# Designing an antibody Fv against a plasmid stabilization protein

The starting design is an antibody Fv whose VH lies mostly along the target's strands, while its VL rests mainly against helices. The target is a plasmid stabilization system protein from Methanomicrobiaceae.

Target sequence: MSYRVFFSATARREITRIPRDDALRIGEALVSLAGETDPKRQVKRVQGGQNPPFYSLRVGEYRAILTIVDDVMVIHVIEVGHRRTVYRKY

Starting design: VH: QVQLVQSGAEVKKPGSSVKVSCKASGDTSNTYAISWVRQAPGQGLEWMGGIILVIGETNYAPKFQDTVTITADKSTNTVYMEMRSLRSEDTAVYYCASIRQSNVFIYFLDPWGQGTLVTVSS VL: QSALTQPASVSGSPGQSITISCTGTSSDIGDFRSFSWYQQHPGKAPKLMIFDDSKRPSGVSNRFSGSKSGNTASLTISGLQVEDEADYYCSSYLIFLSIFVFGGGTKLTVL

Predicted complex (target, then binder):
């Protein structure tokens, strides 16, 4: 059984602005993450005290900010973007 | 297995609203998301929108964003679809369906509710 | 958004095989696309027949098979039976937009 991946409204808008090949690589990284027994071990926890905690998945020059809801096995992608844009916020 | 049971048929006047319910029963442990699909008489299936129950996130097809609101009551395992400003072309059967996933990128609709006929006429 | 194109109708005789095609018309659909197929008898809710291009749910006859090549999905019904007369819809989920799209449907007539 793998985690289910859902995109926020913000992440859906952002992914359409990313070059197609990079968006596909982000998708492949999310597939790999969703298949892990413990996805939290594959991502970096983001500083800032969010509740639930935010995590960062690195994909080349891009970052996906996400939450992981283990009790229902959901990965919720909050935003995606180039590392320069994402780092300004986190 | 999960079963989706919808509310009964409705007859409405143009300009009014309708709220259709979809109750999940049976083994609901895997009912994470619900879609709404409509079918006008003699026409095909048209996806309207959906809700991810565990996080409350909704998404709508662009055609329906301004007139449709999908909500959920987790305590009763019931999802609601409300359509406002009804027109005669909104006459259709409205289905709820469970969104299932076999992996990250493989989504499909199973099972479906029995459908709710909404007739909009003057 | 992408459109899915199906023939309006197909027909076949009992015992024969028929194939219904479903073609995506937009490059926005990307490589993560998978297809599902739904059967609908008059007055009934749709029933899932194929998911993930070629997989059958439990309880669906192995006379129903699915395949995909590029942006075209195919549903094949072998050993055609009168009860197979129905409307058939292909569908795909656009992962990055988080939406479902449906084809226009194909009416299968069994002669």
């Amino acid at each position: 059984m793998s985690y289910r991946v859902f995109f926020s409204a913000t992440a859906r808008r952002e992914i359409t602005r990313i070059p197609r090949d990079d968006a596909l690589r982000i998708g492949e990284a999310l597939v790999s993450l969703a298949g892990e027994t413990d996805p939290k071990r594959q991502v970096k926890r983001v500083q800032g005290g969010q509740n639930p905690p935010f995590y960062s998945l690195r994909v080349g020059e891009y970052r996906a900010i996400l939450t992981i809801v283990d009790d229902v096995m959901v990965i919720h992608v909050i935003e995606v973007g180039h590392r320069r844009t994402v780092y300004r916020k986190y | 297995q999960v079963q989706l049971v919808q509310s009964g048929a409705e007859v409405k006047k143009p300009g009014s609203s309708v709220k259709v319910s979809c109750k999940a029963s049976g083994d609901t442990s895997n009912t994470y998301a619900i879609s709404w699909v409509r079918q006008a008489p003699g026409q095909g299936l048209e996806w309207m929108g959906g809700i991810i129950l565990v996080i409350g996130e909704t998404n709508y097809a662009p055609k329906f964003q301004d007139t449709v609101t999908i909500t959920a009551d987790k305590s009763t395992n019931t999802v609601y679809m409300e359509m406002r400003s009804l027109r005669s072309e909104d006459t259709a059967v409205y289905y709820c369906a469970s969104i299932r996933q076999s992996n990250v990128f493989i989504y499909f609709l199973d099972p479906w509710g029995q459908g709710t006929l909404v007739t909009v006429s003057s | 958004q992408s459109a899915l194109t199906q023939p309006a109708s197909v027909s076949g005789s009992p015992g024969q095989s028929i194939t219904i095609s479903c073609t995506g018309t937009s490059s926005d659909i990307g490589d993560f696309r998978s297809f599902s197929w739904y059967q609908q008898h008059p007055g009934k809710a749709p029933k899932l027949m194929i998911f993930d291009d070629s997989k059958r749910p439990s309880g669906v006859s192995n006379r129903f098979s699915g395949s995909k090549s590029g942006n075209t999905a195919s549903l094949t019904i072998s050993g055609l039976q009168v009860e197979d007369e129905a409307d058939y819809y292909c569908s795909s989920y656009l992962i990055f937009l988080s939406i479902f799209v449906f084809g226009g449907g194909t009416k299968l007539t069994v002669l």

Every structure and every verdict on binding here is computed, not measured. Numbering is sequential along each chain; binder residues are marked VH or VL, and unmarked residues are the target's.

At the outset, VH Y32 and VH Q101 lie against R4, and VH Y107 hydrogen-bonds to the V5 backbone. CDR-H2 spans F6, A9, R12, V72 and H76. VH V104 and VH F105 meet V31, VL F96 touches F7, I15, A23 and G27, and VL D31 forms a salt bridge with R20.

## Candidate 1

Problem: How does VH Q101S with VL I95W fare against the starting design?

Solution: It fares far better in the prediction and becomes the current lead. The VL isoleucine only grazes F7, whereas tryptophan spreads across V5, F7, G27 and V31, a nonpolar patch suited to a broad ring. VH S101 stays against R4 and adds a hydrogen bond to it, though VH Y107 loses its bond to V5. Either mutation may contribute.

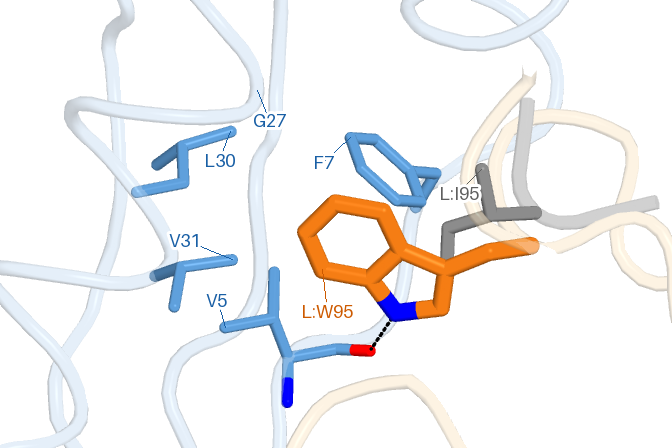
VL I95W, with the old side chain gray, the new one orange, and target V5, F7, G27 and V31 blue. Throughout, dashed lines are the polar contacts of just the one model drawn; the discussion ignores those that don't recur across predictions.

## Candidate 2

Problem: Does VH Y107F strengthen or weaken the complex?

Solution: It strengthens the modelled complex and is carried forward. Without its hydroxyl, the ring keeps F6 and also reaches R4. Nearby, VH V104 gains a backbone-to-backbone hydrogen bond with V5, and VH Y32 bonds to R4 and touches V74. Removing the hydroxyl plausibly lets the loop settle against the strand.

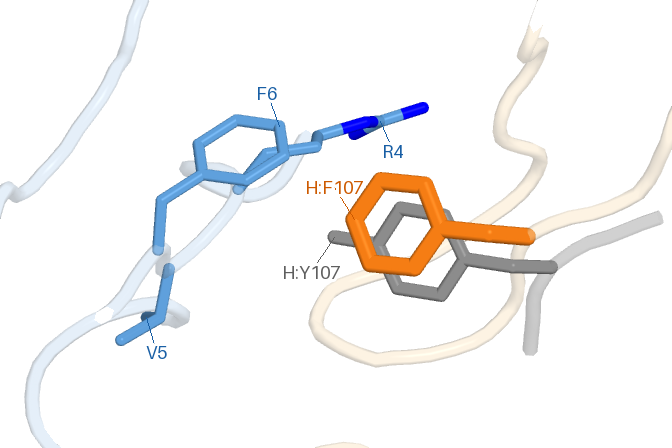
VH Y107F beside target R4, V5 and F6.

## Candidate 3

Problem: Is VH F107V with VL I29F/G30M/W95I an upgrade or a downgrade?

Solution: A large predicted downgrade, so the current lead stays. VH V107 loses R4 and F6. VL I95 retains only F7, giving up the wider patch and the tryptophan's hydrogen bond to the V5 backbone. VL F29 leaves T16, VL M30 makes a backbone hydrogen bond to R20, and the pose shifts. Losing two aromatic rings is a likely cause, though neither loss is isolated.

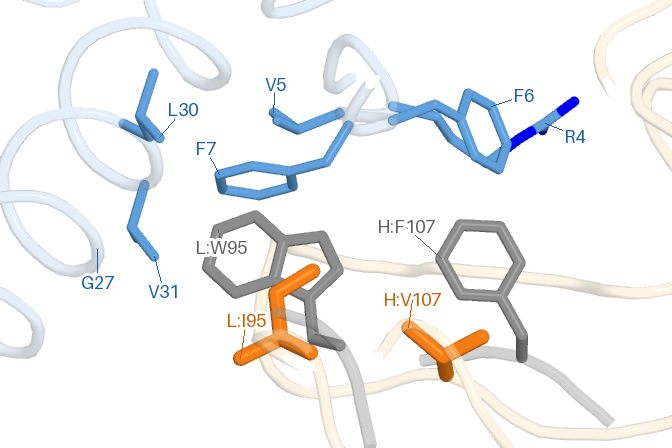
VL W95I and VH F107V with target R4, V5, F6, F7 and V31.

## Candidate 4

Problem: Does VH I52V/L53I/V104A with VL I29F lose or gain affinity?

Solution: It gains predicted affinity, and all four mutations join the current lead. VL F29 now covers I15 and A23 as well as T16. VH A104 gives up side-chain contact with V5 and A34 but keeps V31 and its backbone bond. VH V52 still meets F6, VH I53 has no steady partner, and VH E57 gains a salt bridge with R12 and a hydrogen bond to H76. These gains apparently outweigh lost hydrogen bonds to R4, but the credit cannot be divided.

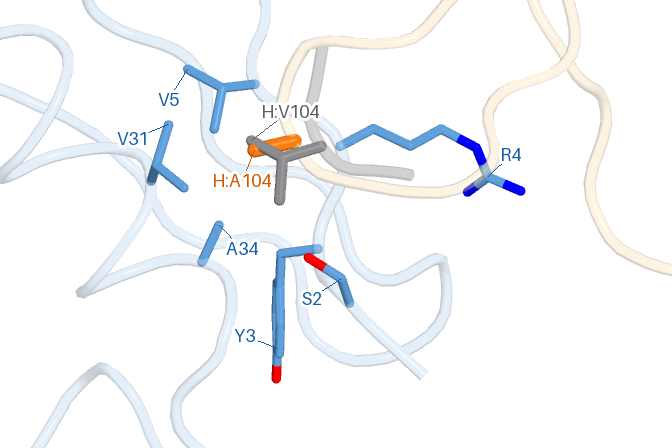
VH V104A near target V5, V31 and A34.

## Candidate 5

Problem: How does VH I55L fare compared with the current lead?

Solution: It fares about equally in the model and is not kept. Leucine touches F6 and V74 in addition to H76, yet the extra contact brings no clear benefit.

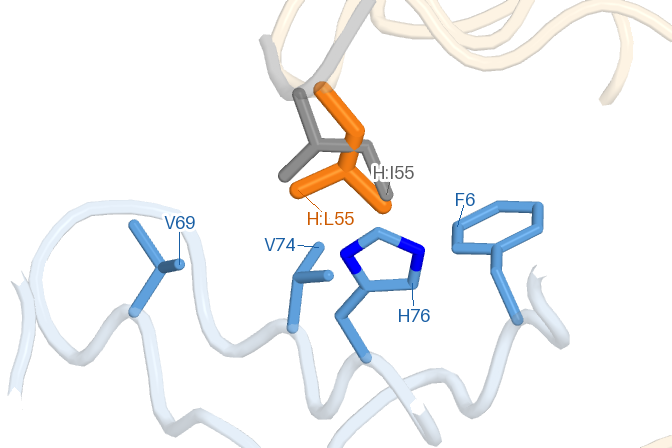
VH I55L among target F6, V69, V74 and H76.

## Candidate 6

Problem: Does VH V54Y with VL W95Y strengthen or weaken the complex?

Solution: It is predicted to weaken it and is dropped. VH Y54 meets V72 just as valine does. VL Y95 keeps F7 and G27 but loses V31 and V5, including the hydrogen bond. VH F105 picks up V5, F7 and L30, which seemingly does not make up for the smaller VL ring.

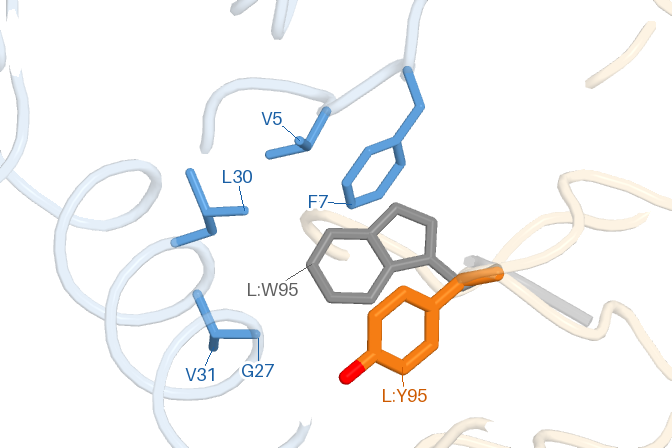
VL W95Y facing target V5, F7, G27 and V31.

## Candidate 7

Problem: For binding, is VH N59V/N103D/A104D with VL D31E an upgrade or a downgrade?

Solution: A steep computed downgrade, and the current lead stands. VH V59 loses the hydrogen bond to R12, and VH D104 loses the backbone bond to V5 while only brushing V31. Placing a charge beside these nonpolar residues is probably costly. A new hydrogen bond from VH D103 to S2 and a salt bridge from VL E31 to R20 do not rescue the combination.

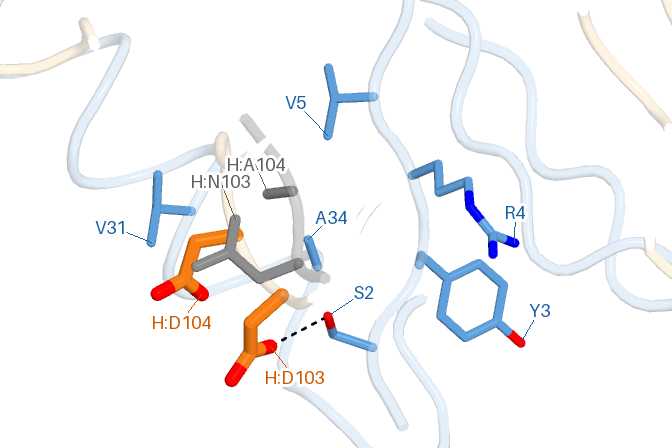
VH N103D/A104D near target S2, V5 and V31.

## Candidate 8

Problem: Does VH I55L/N103S with VL G30D/I99R lose or gain affinity?

Solution: Neither gain nor loss is predicted, so none is retained. VH L55 again adds F6 and V74, VH S103 remains marginal, and VL R99 finds no steady partner. VL D30 forms a salt bridge with R20, perhaps worth little because water competes for both charges.

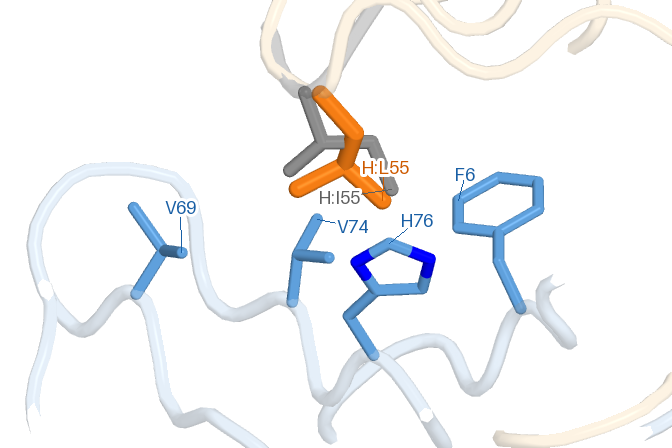
VH I55L alongside target F6, V74 and H76.

## Candidate 9

Problem: How does VH F105I with VL F32Y fare against the target?

Solution: It fares worse than the current lead in the prediction and is set aside. VH I105 scarcely reaches V31, and VH A104 loses that contact too. VL Y32 keeps G27 but trades packing against L24 and E28 for hydrogen bonds to their backbones. Reduced nonpolar coverage of this helix may explain the result.

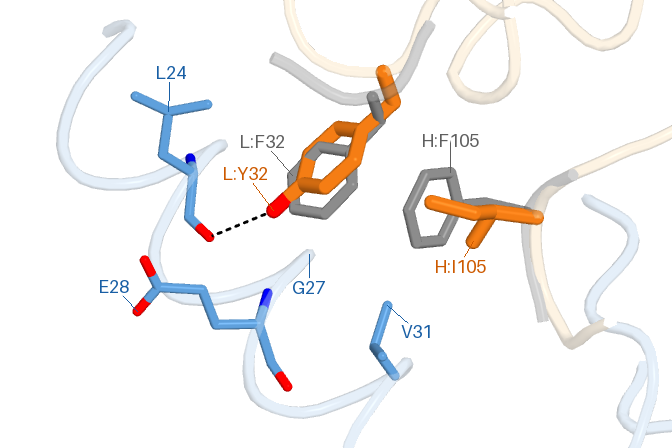
VL F32Y and VH F105I along target L24, G27, E28 and V31.

## Candidate 10

Problem: Does VH I55Y/F105M with VL D31S/F96Y strengthen or weaken the complex?

Solution: It weakens the modelled complex and is not adopted. VL Y96 loses the phenylalanine's seat among F7, I15, A23 and G27, possibly because a hydroxyl fits poorly there. VL S31 only skims L24, and VH E57 loses its bonds to R12 and H76. The decline comes despite VH M105 adding V5, F7 and L30, and VH Y55 adding V69, V74 and a hydrogen bond to T67.

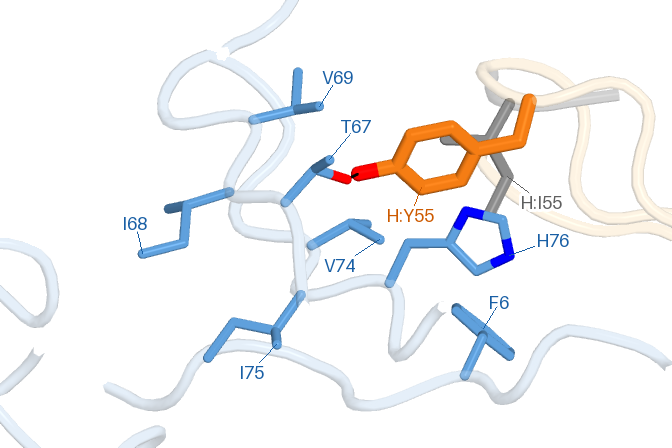
VH I55Y with target T67, V69, V74 and H76.

## Candidate 11

Problem: Is VL L97T an upgrade or a downgrade?

Solution: Neither; the prediction is a sideways move, and leucine stays. Both side chains merely graze R12 and T16, suggesting a peripheral position. VL F29 loses I15 and T16 without evident cost.

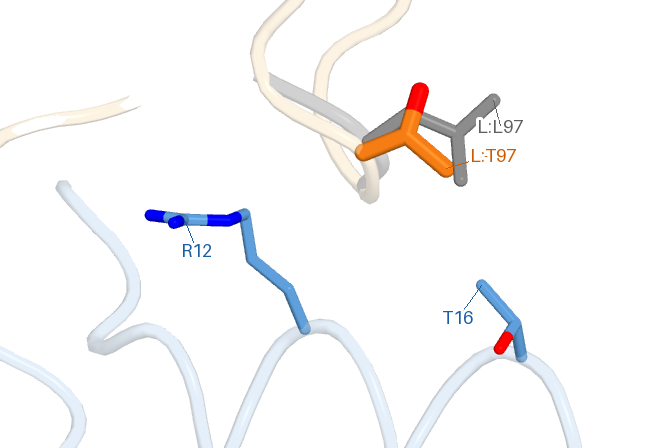
VL L97T near target R12 and T16.

## Candidate 12

Problem: Does VH F105Y lose or gain affinity relative to the current lead?

Solution: Expected affinity is about unchanged, so phenylalanine remains. Either ring rests on V31, and the added hydroxyl appears to be tolerated without finding a partner.

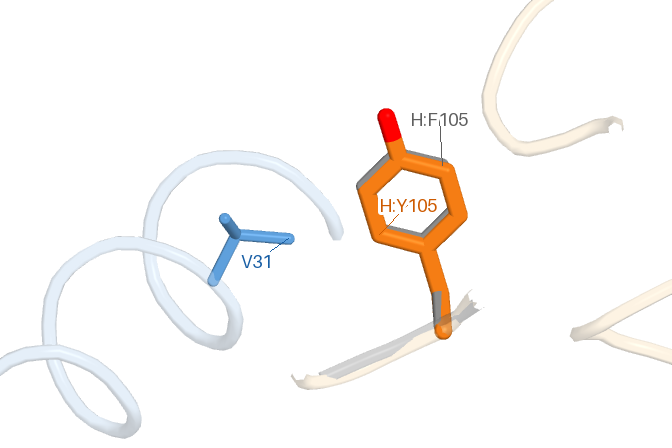
VH F105Y beside target V31.

## Candidate 13

Problem: How does VH N30S/N103S with VL G30D/W95F fare?

Solution: It is predicted to fare worse, leaving the current lead in place. VL F95 keeps V5 and F7 but no longer reaches G27 or V31, and it lacks the ring NH that bonds to the V5 backbone. The other mutated positions make little or no contact before or after, so the lost tryptophan is the likeliest cause.

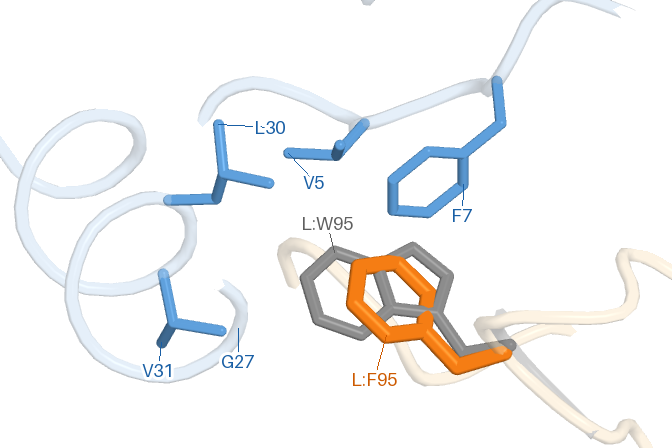
VL W95F with target V5, F7, G27 and V31.

## Candidate 14

Problem: Does VH S101K strengthen or weaken the complex?

Solution: It greatly weakens the predicted complex and is rejected. Serine sits against R4, but the lysine variant yields no reliable structure from which to read contacts. A long, positive side chain could crowd that arginine, repel it, or both.

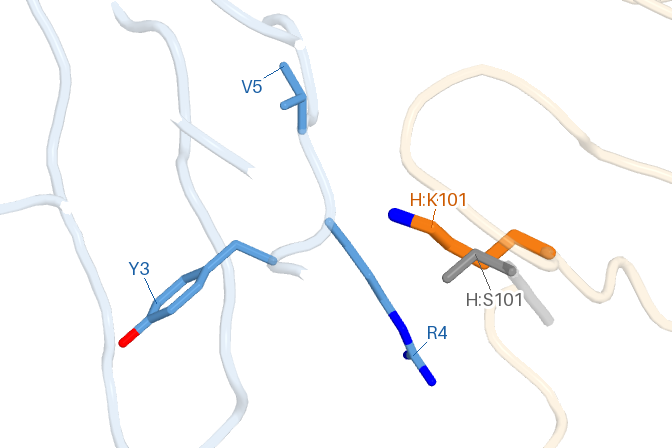
VH S101K near target Y3, R4 and V5.

## Candidate 15

Problem: For binding, is VH Y32V an upgrade or a downgrade?

Solution: Neither, according to the model, and tyrosine is kept. Valine holds R4 and adds F6 and V74, while VL F29 loses T16. An aromatic ring seems dispensable at this VH position.

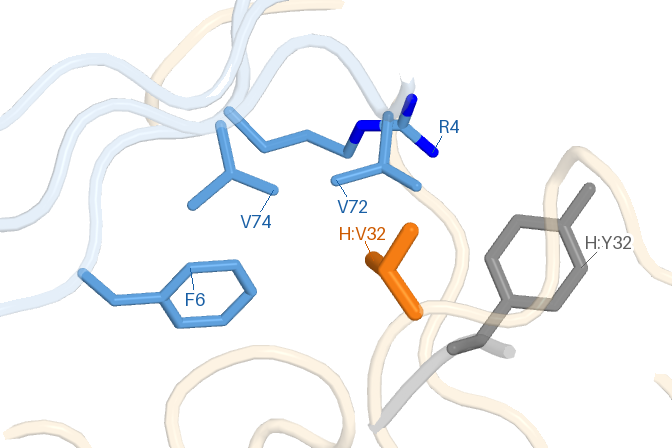
VH Y32V among target R4, F6, V72 and V74.

## The final design

Candidate 4 is the best overall, predicted to bind far better than the start. It carries VH I52V/L53I/Q101S/V104A/Y107F and VL I29F/I95W.

Final sequence: VH: QVQLVQSGAEVKKPGSSVKVSCKASGDTSNTYAISWVRQAPGQGLEWMGGIVIVIGETNYAPKFQDTVTITADKSTNTVYMEMRSLRSEDTAVYYCASIRSSNAFIFFLDPWGQGTLVTVSS VL: QSALTQPASVSGSPGQSITISCTGTSSDFGDFRSFSWYQQHPGKAPKLMIFDDSKRPSGVSNRFSGSKSGNTASLTISGLQVEDEADYYCSSYLWFLSIFVFGGGTKLTVL

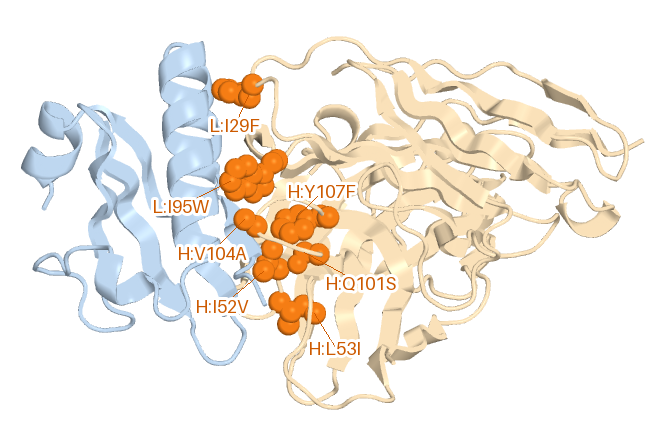
The final complex, with the target pale blue, the binder pale orange, and side chains that differ from the start as orange spheres.

## What this target wants

The predictions favor aromatic coverage of the target's nonpolar surface, together with hydrogen bonds to the V5 backbone. Tryptophan at VL 95 supplies both, and every candidate replacing it does worse, although always alongside other mutations. Phenylalanine at VH 107, against R4 and F6, is the one improvement shown in isolation.

The favored design also keeps a small, uncharged residue at VH 101, a small nonpolar one at VH 104, and a ring at VH 105 against V31. Phenylalanines at VL 29, 32 and 96 cover the helices, while VH E57 and VH N59 give R12 polar partners. VH 32, VH 55 and VL 97 tolerate the single substitutions tried.

The predictions argue directly against lysine at VH 101. Less certainly, they disfavor aspartate at VH 104, tyrosine at VL 96, and smaller branched side chains at VH 105 or VH 107. Neither an added salt bridge to R20 nor extra contact from VH 55 shows a predicted benefit.